# Editing an antibody against a DUF4286 protein

The target was a DUF4286 domain-containing protein from Bacteroidales.

Target sequence: MIVYNTTFHAHNDAVERFLEWLRAEYIPKATVDGRLSEPRLTLVLNAEESDGRNYSLQFRASDVDTLRAWYEEVGDDLVEEMAKRFGHQVAGFSTLLEEVDL

Starting antibody Fv, numbered sequentially along each chain: VH: EVKLVESGGGLVKPGGSLKLSCAASGFILHEYIISWVRQTPEKRLEWVATIYGRINLPYSLDSVKGRFTFFRDNARNTLYLQMSSLRSEDTAMYFCSRYKGNFKESYWGQGTLVTVSS VL: DVLMTQTPLSLPVGLGDQASISCRSSQSLLNFQGNDRLEWYLQKPGQSPKLLIYKASNRASGVPDRFSGSGSGTDFTLKISRVEAEDLGVYYCFQSLTKPKTFGGGTKLEIK

Modelled complex:
Amino acid sequence: MIVYNTTFHAHNDAVERFLEWLRAEYIPKATVDGRLSEPRLTLVLNAEESDGRNYSLQFRASDVDTLRAWYEEVGDDLVEEMAKRFGHQVAGFSTLLEEVDL
Amino acid sequence: EVKLVESGGGLVKPGGSLKLSCAASGFILHEYIISWVRQTPEKRLEWVATIYGRINLPYSLDSVKGRFTFFRDNARNTLYLQMSSLRSEDTAMYFCSRYKGNFKESYWGQGTLVTVSS
Amino acid sequence: DVLMTQTPLSLPVGLGDQASISCRSSQSLLNFQGNDRLEWYLQKPGQSPKLLIYKASNRASGVPDRFSGSGSGTDFTLKISRVEAEDLGVYYCFQSLTKPKTFGGGTKLEIK
């Protein structure tokens, strides 16, 4: 299983609007066809800057090829919508993780 | 205005190297899916590689894996294709393209010619 | 790899004629959302390819309504209702469902 993690930095004046949009639009649209599942949204607690807050949003995907297909068919449009709505108030970077057995 | 400009093509002997550039203007390159597509002398089109926007996980043809590497210079808004161990079958016009899977529009550069010949 | 077979390879037409180009894929191109991941491109002489049709039947921005795409699954058709001089060139179908993404061999639309 692959974990698709994106860490977002949201400026203080956009945090509420960003989280509302993630819950109402981004997460439902990202998971609609089942290629991404098990959304997990977490606050990064060790925030040292006062201009914003950092959130981690994770999804599971079966493999890398599934994630690539999803990104081309769904994710790219969601990233573009995010940029239009929030501009510079929200920035993100993504990390791909592979689950390792305990 | 969205624009893509390829450069760096030329004549090289088999086993040689070239570095191609795809310079973007009118958009932030690392936020979009960018592809390299090549056209052979026989006019066949081949999708060579896809570089995903915020995901650092490029895809490329098996035939170019290990020989072609990709990197971005965000300060110059430019994507580079480093080609090595070139073969005669790599001879083609190389285009970069801004691709969206659900896209009503596509943007292609004019291409840069790579010729691999003894 | 998904094989994309275009017919005919060359299509001579008179200006104002109707033209029809076929594309067949070796596998279904329907994705999880029920969309066909099939595109049509036109490459005019001396130019880079330009997108005409996406998702089998949707016209790209700025494409005249004389172009229409149809078909689903494995069999697709591009039609031009009234050919104009600016329509001459090579047409390619392209699948983006399965990696590697693959083009058809092309159909040259040319004057009789």

Every structure and binding outcome here was computed, and none was measured.

1. We began with heavy-chain I33H and Y99K, plus light-chain L97R. I33 had rested against target Y71, E72 and D76, while the other two only grazed the target. Computed binding went down. The histidine hydrogen-bonded to D76 but left E72, and heavy-chain K100 lost its salt bridges to target D76 and D77, which may explain the cost.

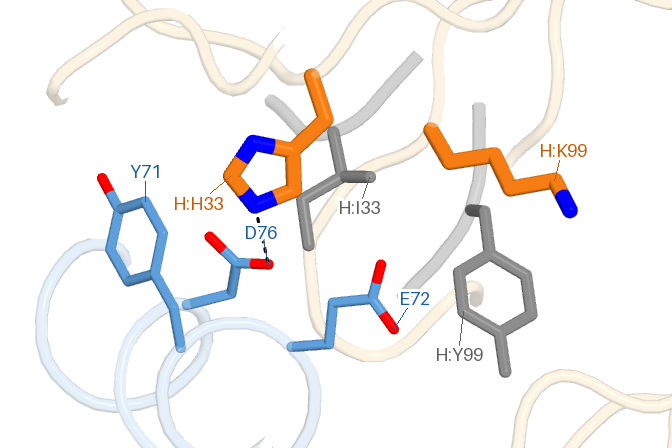
Heavy-chain I33H and Y99K beside target Y71, E72 and D76, with old side chains gray, new ones orange and target residues blue. Throughout, dashed lines are the polar contacts of just the one model drawn; the description keeps to bonds found in a majority of the models.

2. Next came light-chain F32L, Q33I and K101R. F32 had leaned on target D33 and R35, Q33 had made only glancing contact, and K101 had formed a salt bridge with target E72. The modelled interaction got much weaker. No reliable pose emerged, so we could not assign a cause.

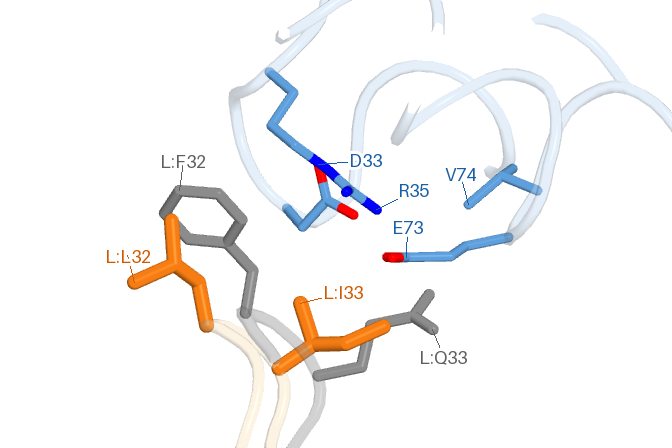
Light-chain Q33I and F32L overlaid on the earlier pose, near target D33, R35, E73 and V74.

3. Heavy-chain Y99D changed a CDR-H3 tyrosine that brushed target E72 and D76. Predicted affinity decreased sharply, and the binding pose became uncertain. An aspartate would probably be repelled by those acids. Lysine had found no steady contact here either, so the ring itself may support the loop.

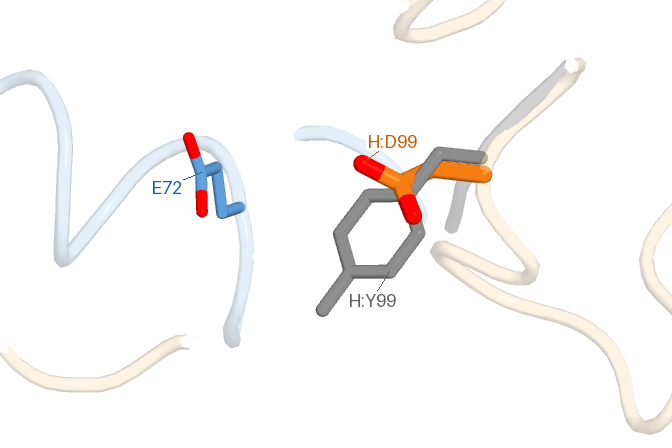
Heavy-chain Y99D overlaid on the earlier pose, near target E72.

4. Heavy-chain R54G removed a CDR-H2 side chain that lay against target V79. Computed binding stayed about level, and we retained the starting design. Glycine only skimmed target Y71 and S94, suggesting that the charged arginine had contributed little on this rather hydrophobic patch.

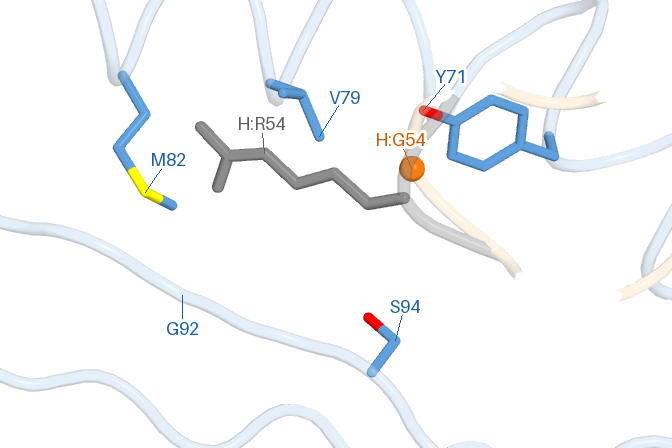
Heavy-chain R54G with target Y71, V79, M82, G92 and S94.

5. This round paired heavy-chain G101A with light-chain K99P, both in CDR3 loops. The glycine had shared a backbone hydrogen bond with target E72, and the lysine had touched target R68. The pair was predicted to strengthen binding and gave us the best design so far. Alanine now nestled against E72, while proline had no steady contact. Stiffer loops, or removing a positive charge beside R68, could account for the gain.

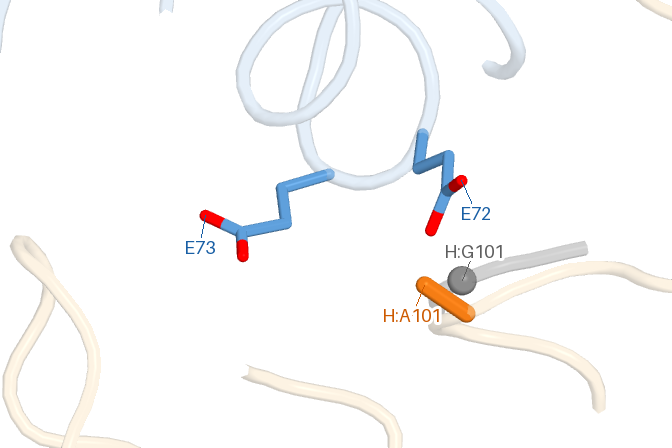
Heavy-chain G101A beside target E72 and E73.

6. We then tried heavy-chain I33S and R54I with light-chain F32I. The old residues had contacted, respectively, target Y71, E72 and D76; V79; and D33 and R35. Computed binding went down steeply. The pose shifted, serine scarcely reached Y71, and heavy-chain I55 also lost that ring. Shrinking position 33 plausibly left a gap, though the edits were not separated.

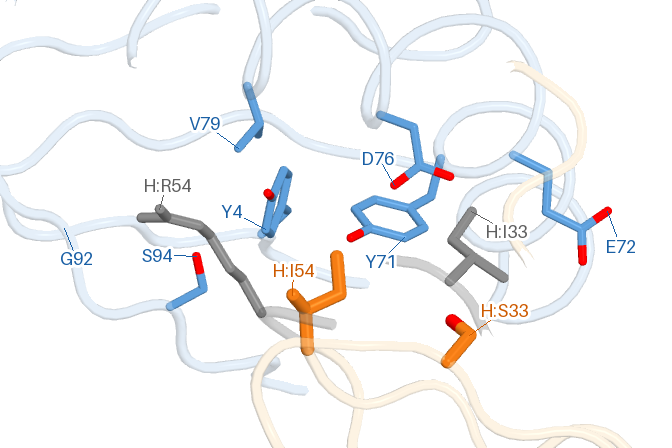
Heavy-chain R54I and I33S with target Y4, Y71, E72, D76, V79, G92 and S94.

7. Heavy-chain E31L replaced a CDR-H1 glutamate that grazed target D76. Predicted affinity increased, and we carried the edit forward. Leucine lightly touched target D76, V79 and A83, while heavy-chain Y32 and R54 gained hydrogen bonds to target E80 and Y71. Trading an acid for a hydrophobic residue probably relieved repulsion from this acidic helix.

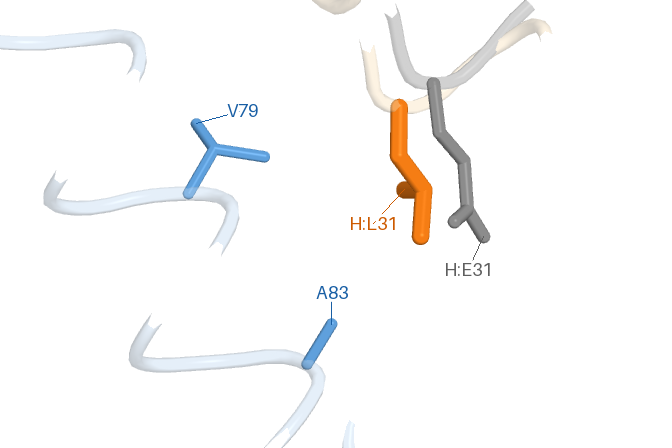
Heavy-chain E31L near target V79 and A83.

8. Heavy-chain N102T came with light-chain F32L and R37M. N102 had hydrogen-bonded to the backbone of target E73, F32 had touched target R35, and R37 had formed salt bridges with target E72 and E73. The combination was expected to hurt binding. Threonine touched E73 and hydrogen-bonded to target D77, and leucine still reached R35, but methionine held nothing steadily. The missing salt bridges were the likeliest cause.

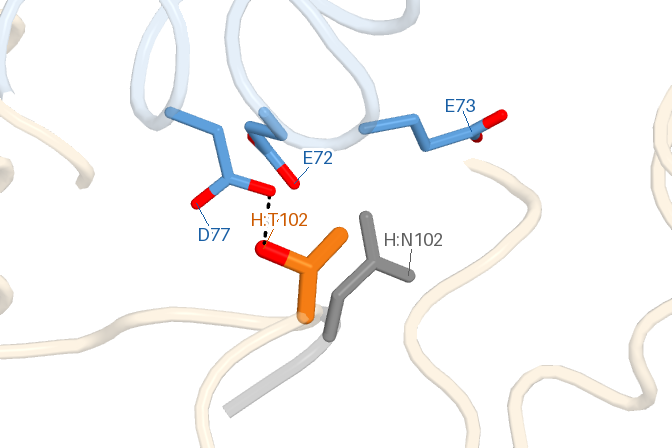
Heavy-chain N102T with target E72, E73 and D77.

9. Here the edits were heavy-chain Y32H, G53L and R54F. Y32 had hydrogen-bonded to target E80, G53 had brushed target Y71, and R54 had lain across Y71, V79, G92 and S94. The modelled interaction got stronger, making this the best design so far. Phenylalanine covered target T6, Y71, V79 and G92, while the other new residues made little or no contact. An aromatic ring seemed well suited to that uncharged patch between helix and sheet, but the credit belonged to the trio.

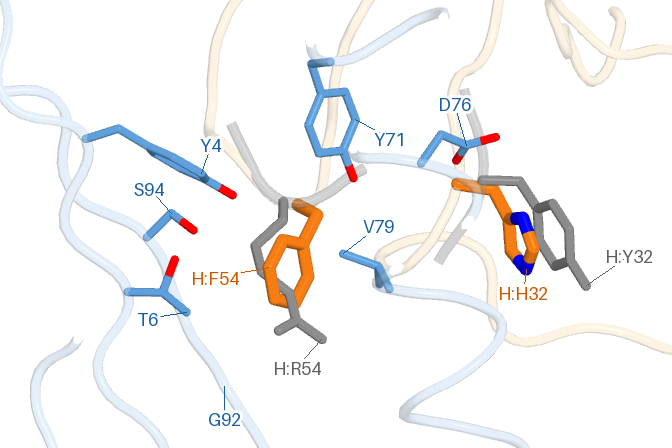
Heavy-chain R54F and Y32H with target Y4, T6, Y71, D76, V79, G92 and S94.

10. Heavy-chain P58T and K100R changed a proline with no steady contact and a lysine that formed salt bridges with target D76, D77 and E80. Predicted affinity was essentially unchanged, so neither edit was kept. Threonine stayed clear of the target and arginine preserved the bridges, suggesting that either positive side chain could serve.

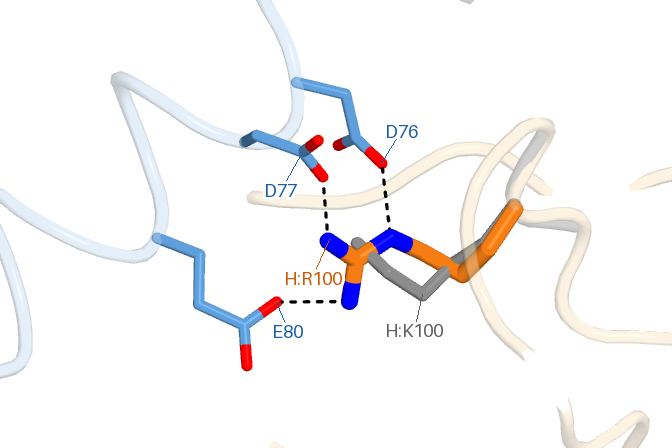
Heavy-chain K100R facing target D76, D77 and E80.

11. Heavy-chain K100R returned alongside heavy-chain I33S and K104E. K100 had engaged the acidic cluster, I33 had covered target Y71, E72 and D76, and K104 had no steady partner. Computed binding went down. Arginine again held the bridges, so suspicion fell on serine, which only grazed Y71, or on the extra negative charge facing an acidic target.

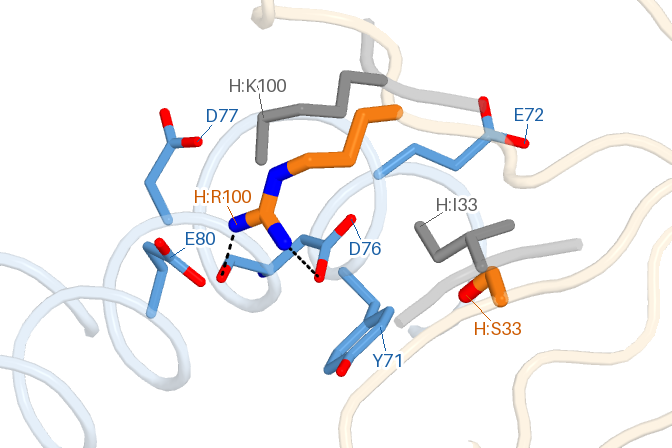
Heavy-chain K100R and I33S with target Y71, E72, D76, D77 and E80.

12. This round combined heavy-chain I33S with light-chain Q33R and D36N. The isoleucine had sat on the target helix at Y71, the glutamine had skimmed target R35, E73 and V74, and the aspartate had no steady contact. These edits were predicted to weaken binding greatly. The light-chain replacements added little contact, and serine again fell short of the helix, pointing tentatively to a need for bulk at heavy-chain 33.

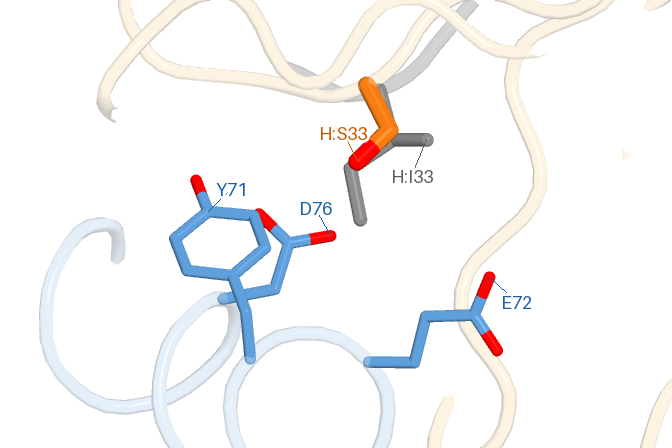
Heavy-chain I33S near target Y71, E72 and D76.

13. Heavy-chain I33Y and Y59F altered the residue against target Y71, E72 and D76 and a tyrosine against target R68. Predicted affinity decreased markedly. Both replacements kept those partners, and F59 added target V64, but heavy-chain Y52 lost Y71 and heavy-chain Y99 lost E72. The larger ring at 33 may have crowded its neighbours.

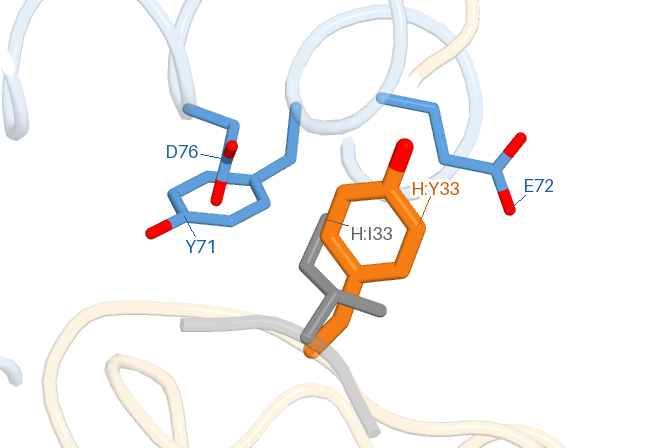
Heavy-chain I33Y against target Y71, E72 and D76.

14. Next were heavy-chain I33L and F54G, at residues flanking target Y71, with F54 also covering target T6, V79 and G92. The modelled interaction got far weaker. Leucine kept isoleucine's partners, whereas glycine offered only a backbone hydrogen bond to target S94. Glycine had been a tolerable substitute for arginine, so the ring probably supplied something arginine had not, although leucine's different shape could also have mattered.

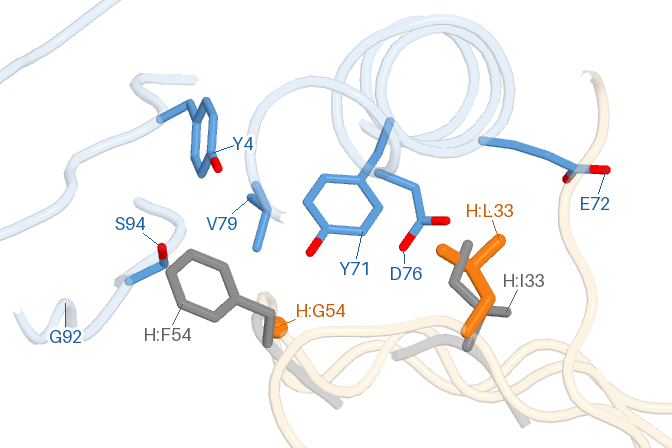
Heavy-chain F54G and I33L with target Y4, Y71, E72, D76, V79, G92 and S94.

15. Heavy-chain I55D was joined by light-chain N31Y and F32E. I55 had nestled against target Y4, Y71 and S94, N31 had hydrogen-bonded to target E73, and F32 had leaned on target D33 and R35. Computed binding went down heavily. The pose moved, aspartate lost steady contact, tyrosine lacked the hydrogen bond, and glutamate landed near the like-charged E73. Lost hydrophobic contact and repulsion probably both contributed.

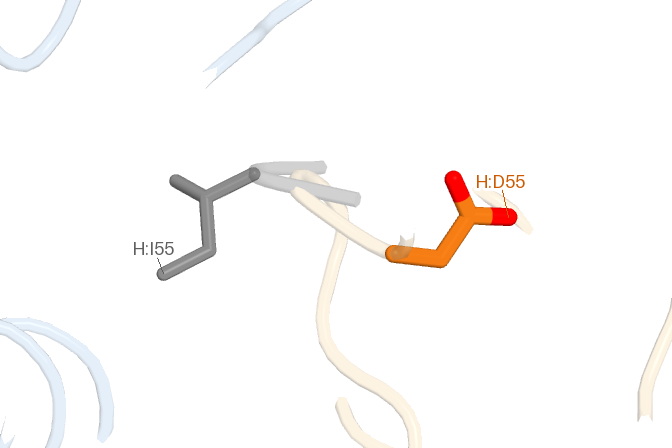
Heavy-chain I55D, with the old binder overlaid on the new pose.

16. Heavy-chain I55T and Y59L changed the isoleucine against target Y4, Y71 and S94 and the tyrosine against target R68. The pair was expected to hurt binding severely. Leucine still met R68, but threonine touched only target L96, and heavy-chain I33 and Y52 lost contacts along the helix. As with aspartate, a smaller, more polar residue seemed a poor fit at 55.

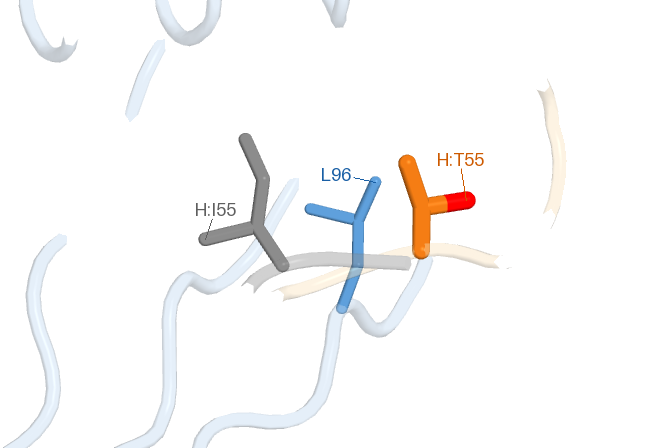
Heavy-chain I55T near target L96.

17. Light-chain F32L and L97Y replaced the phenylalanine beside target D33 and R35 and a leucine whose backbone hydrogen-bonded to target R68. Computed binding held roughly steady, and we kept neither edit. L32 still touched R35, and Y97 preserved the backbone bond, which needs no particular side chain. This suggested that F32L had not driven the losses in rounds 2 and 8.

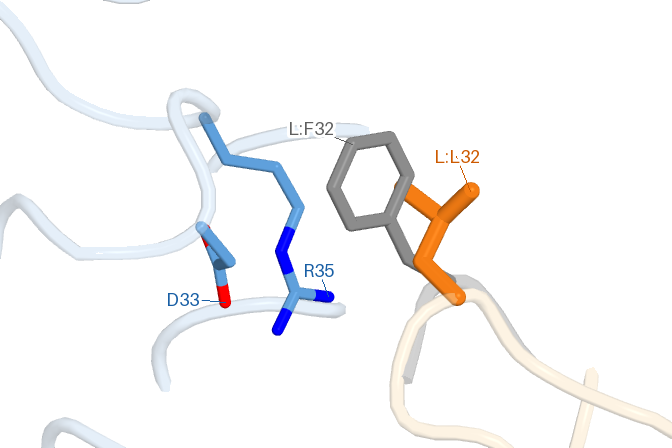
Light-chain F32L beside target D33 and R35.

The best design overall came from round 9. It carried heavy-chain E31L, Y32H, G53L, R54F and G101A with light-chain K99P. Its interface was confidently modelled, and its predicted affinity was far above that of the starting design.

Final design: VH: EVKLVESGGGLVKPGGSLKLSCAASGFILHLHIISWVRQTPEKRLEWVATIYLFINLPYSLDSVKGRFTFFRDNARNTLYLQMSSLRSEDTAMYFCSRYKANFKESYWGQGTLVTVSS VL: DVLMTQTPLSLPVGLGDQASISCRSSQSLLNFQGNDRLEWYLQKPGQSPKLLIYKASNRASGVPDRFSGSGSGTDFTLKISRVEAEDLGVYYCFQSLTPPKTFGGGTKLEIK

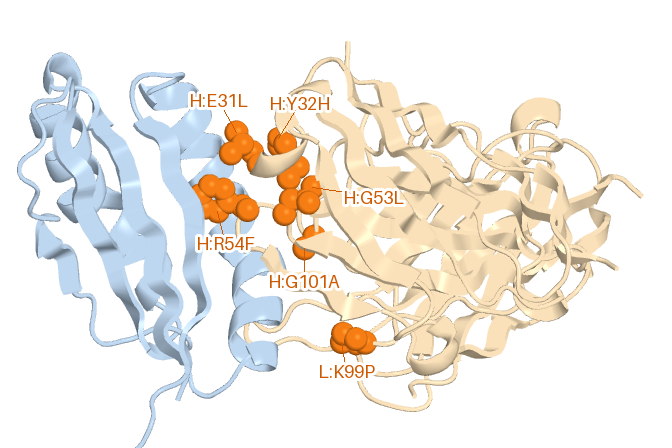
The final complex, with the target pale blue, the binder pale orange and side chains changed from the start as orange spheres.

So what did this target want? The predictions favored hydrophobic cover around target Y71, V79 and the adjoining sheet, supplied by heavy-chain L31, I33, Y52, F54 and I55. Every variant that replaced I33 or I55 lost predicted affinity, although each carried other edits too.

They also favored positive and hydrogen-bonding partners for the target's acids: lysine or arginine at heavy-chain 100 for D76, D77 and E80, light-chain K101 for E72, and light-chain R37 and N31 with heavy-chain N102 for E73. Heavy-chain Y99 and A101 lay against target E72, while heavy-chain Y59 and, in the final model, light-chain P99 met target R68.

The changes to avoid, by these predictions, were acids near the acidic helix, as at heavy-chain 31 or 99, small or polar residues in place of the central hydrophobic ones, and removal of the salt bridges.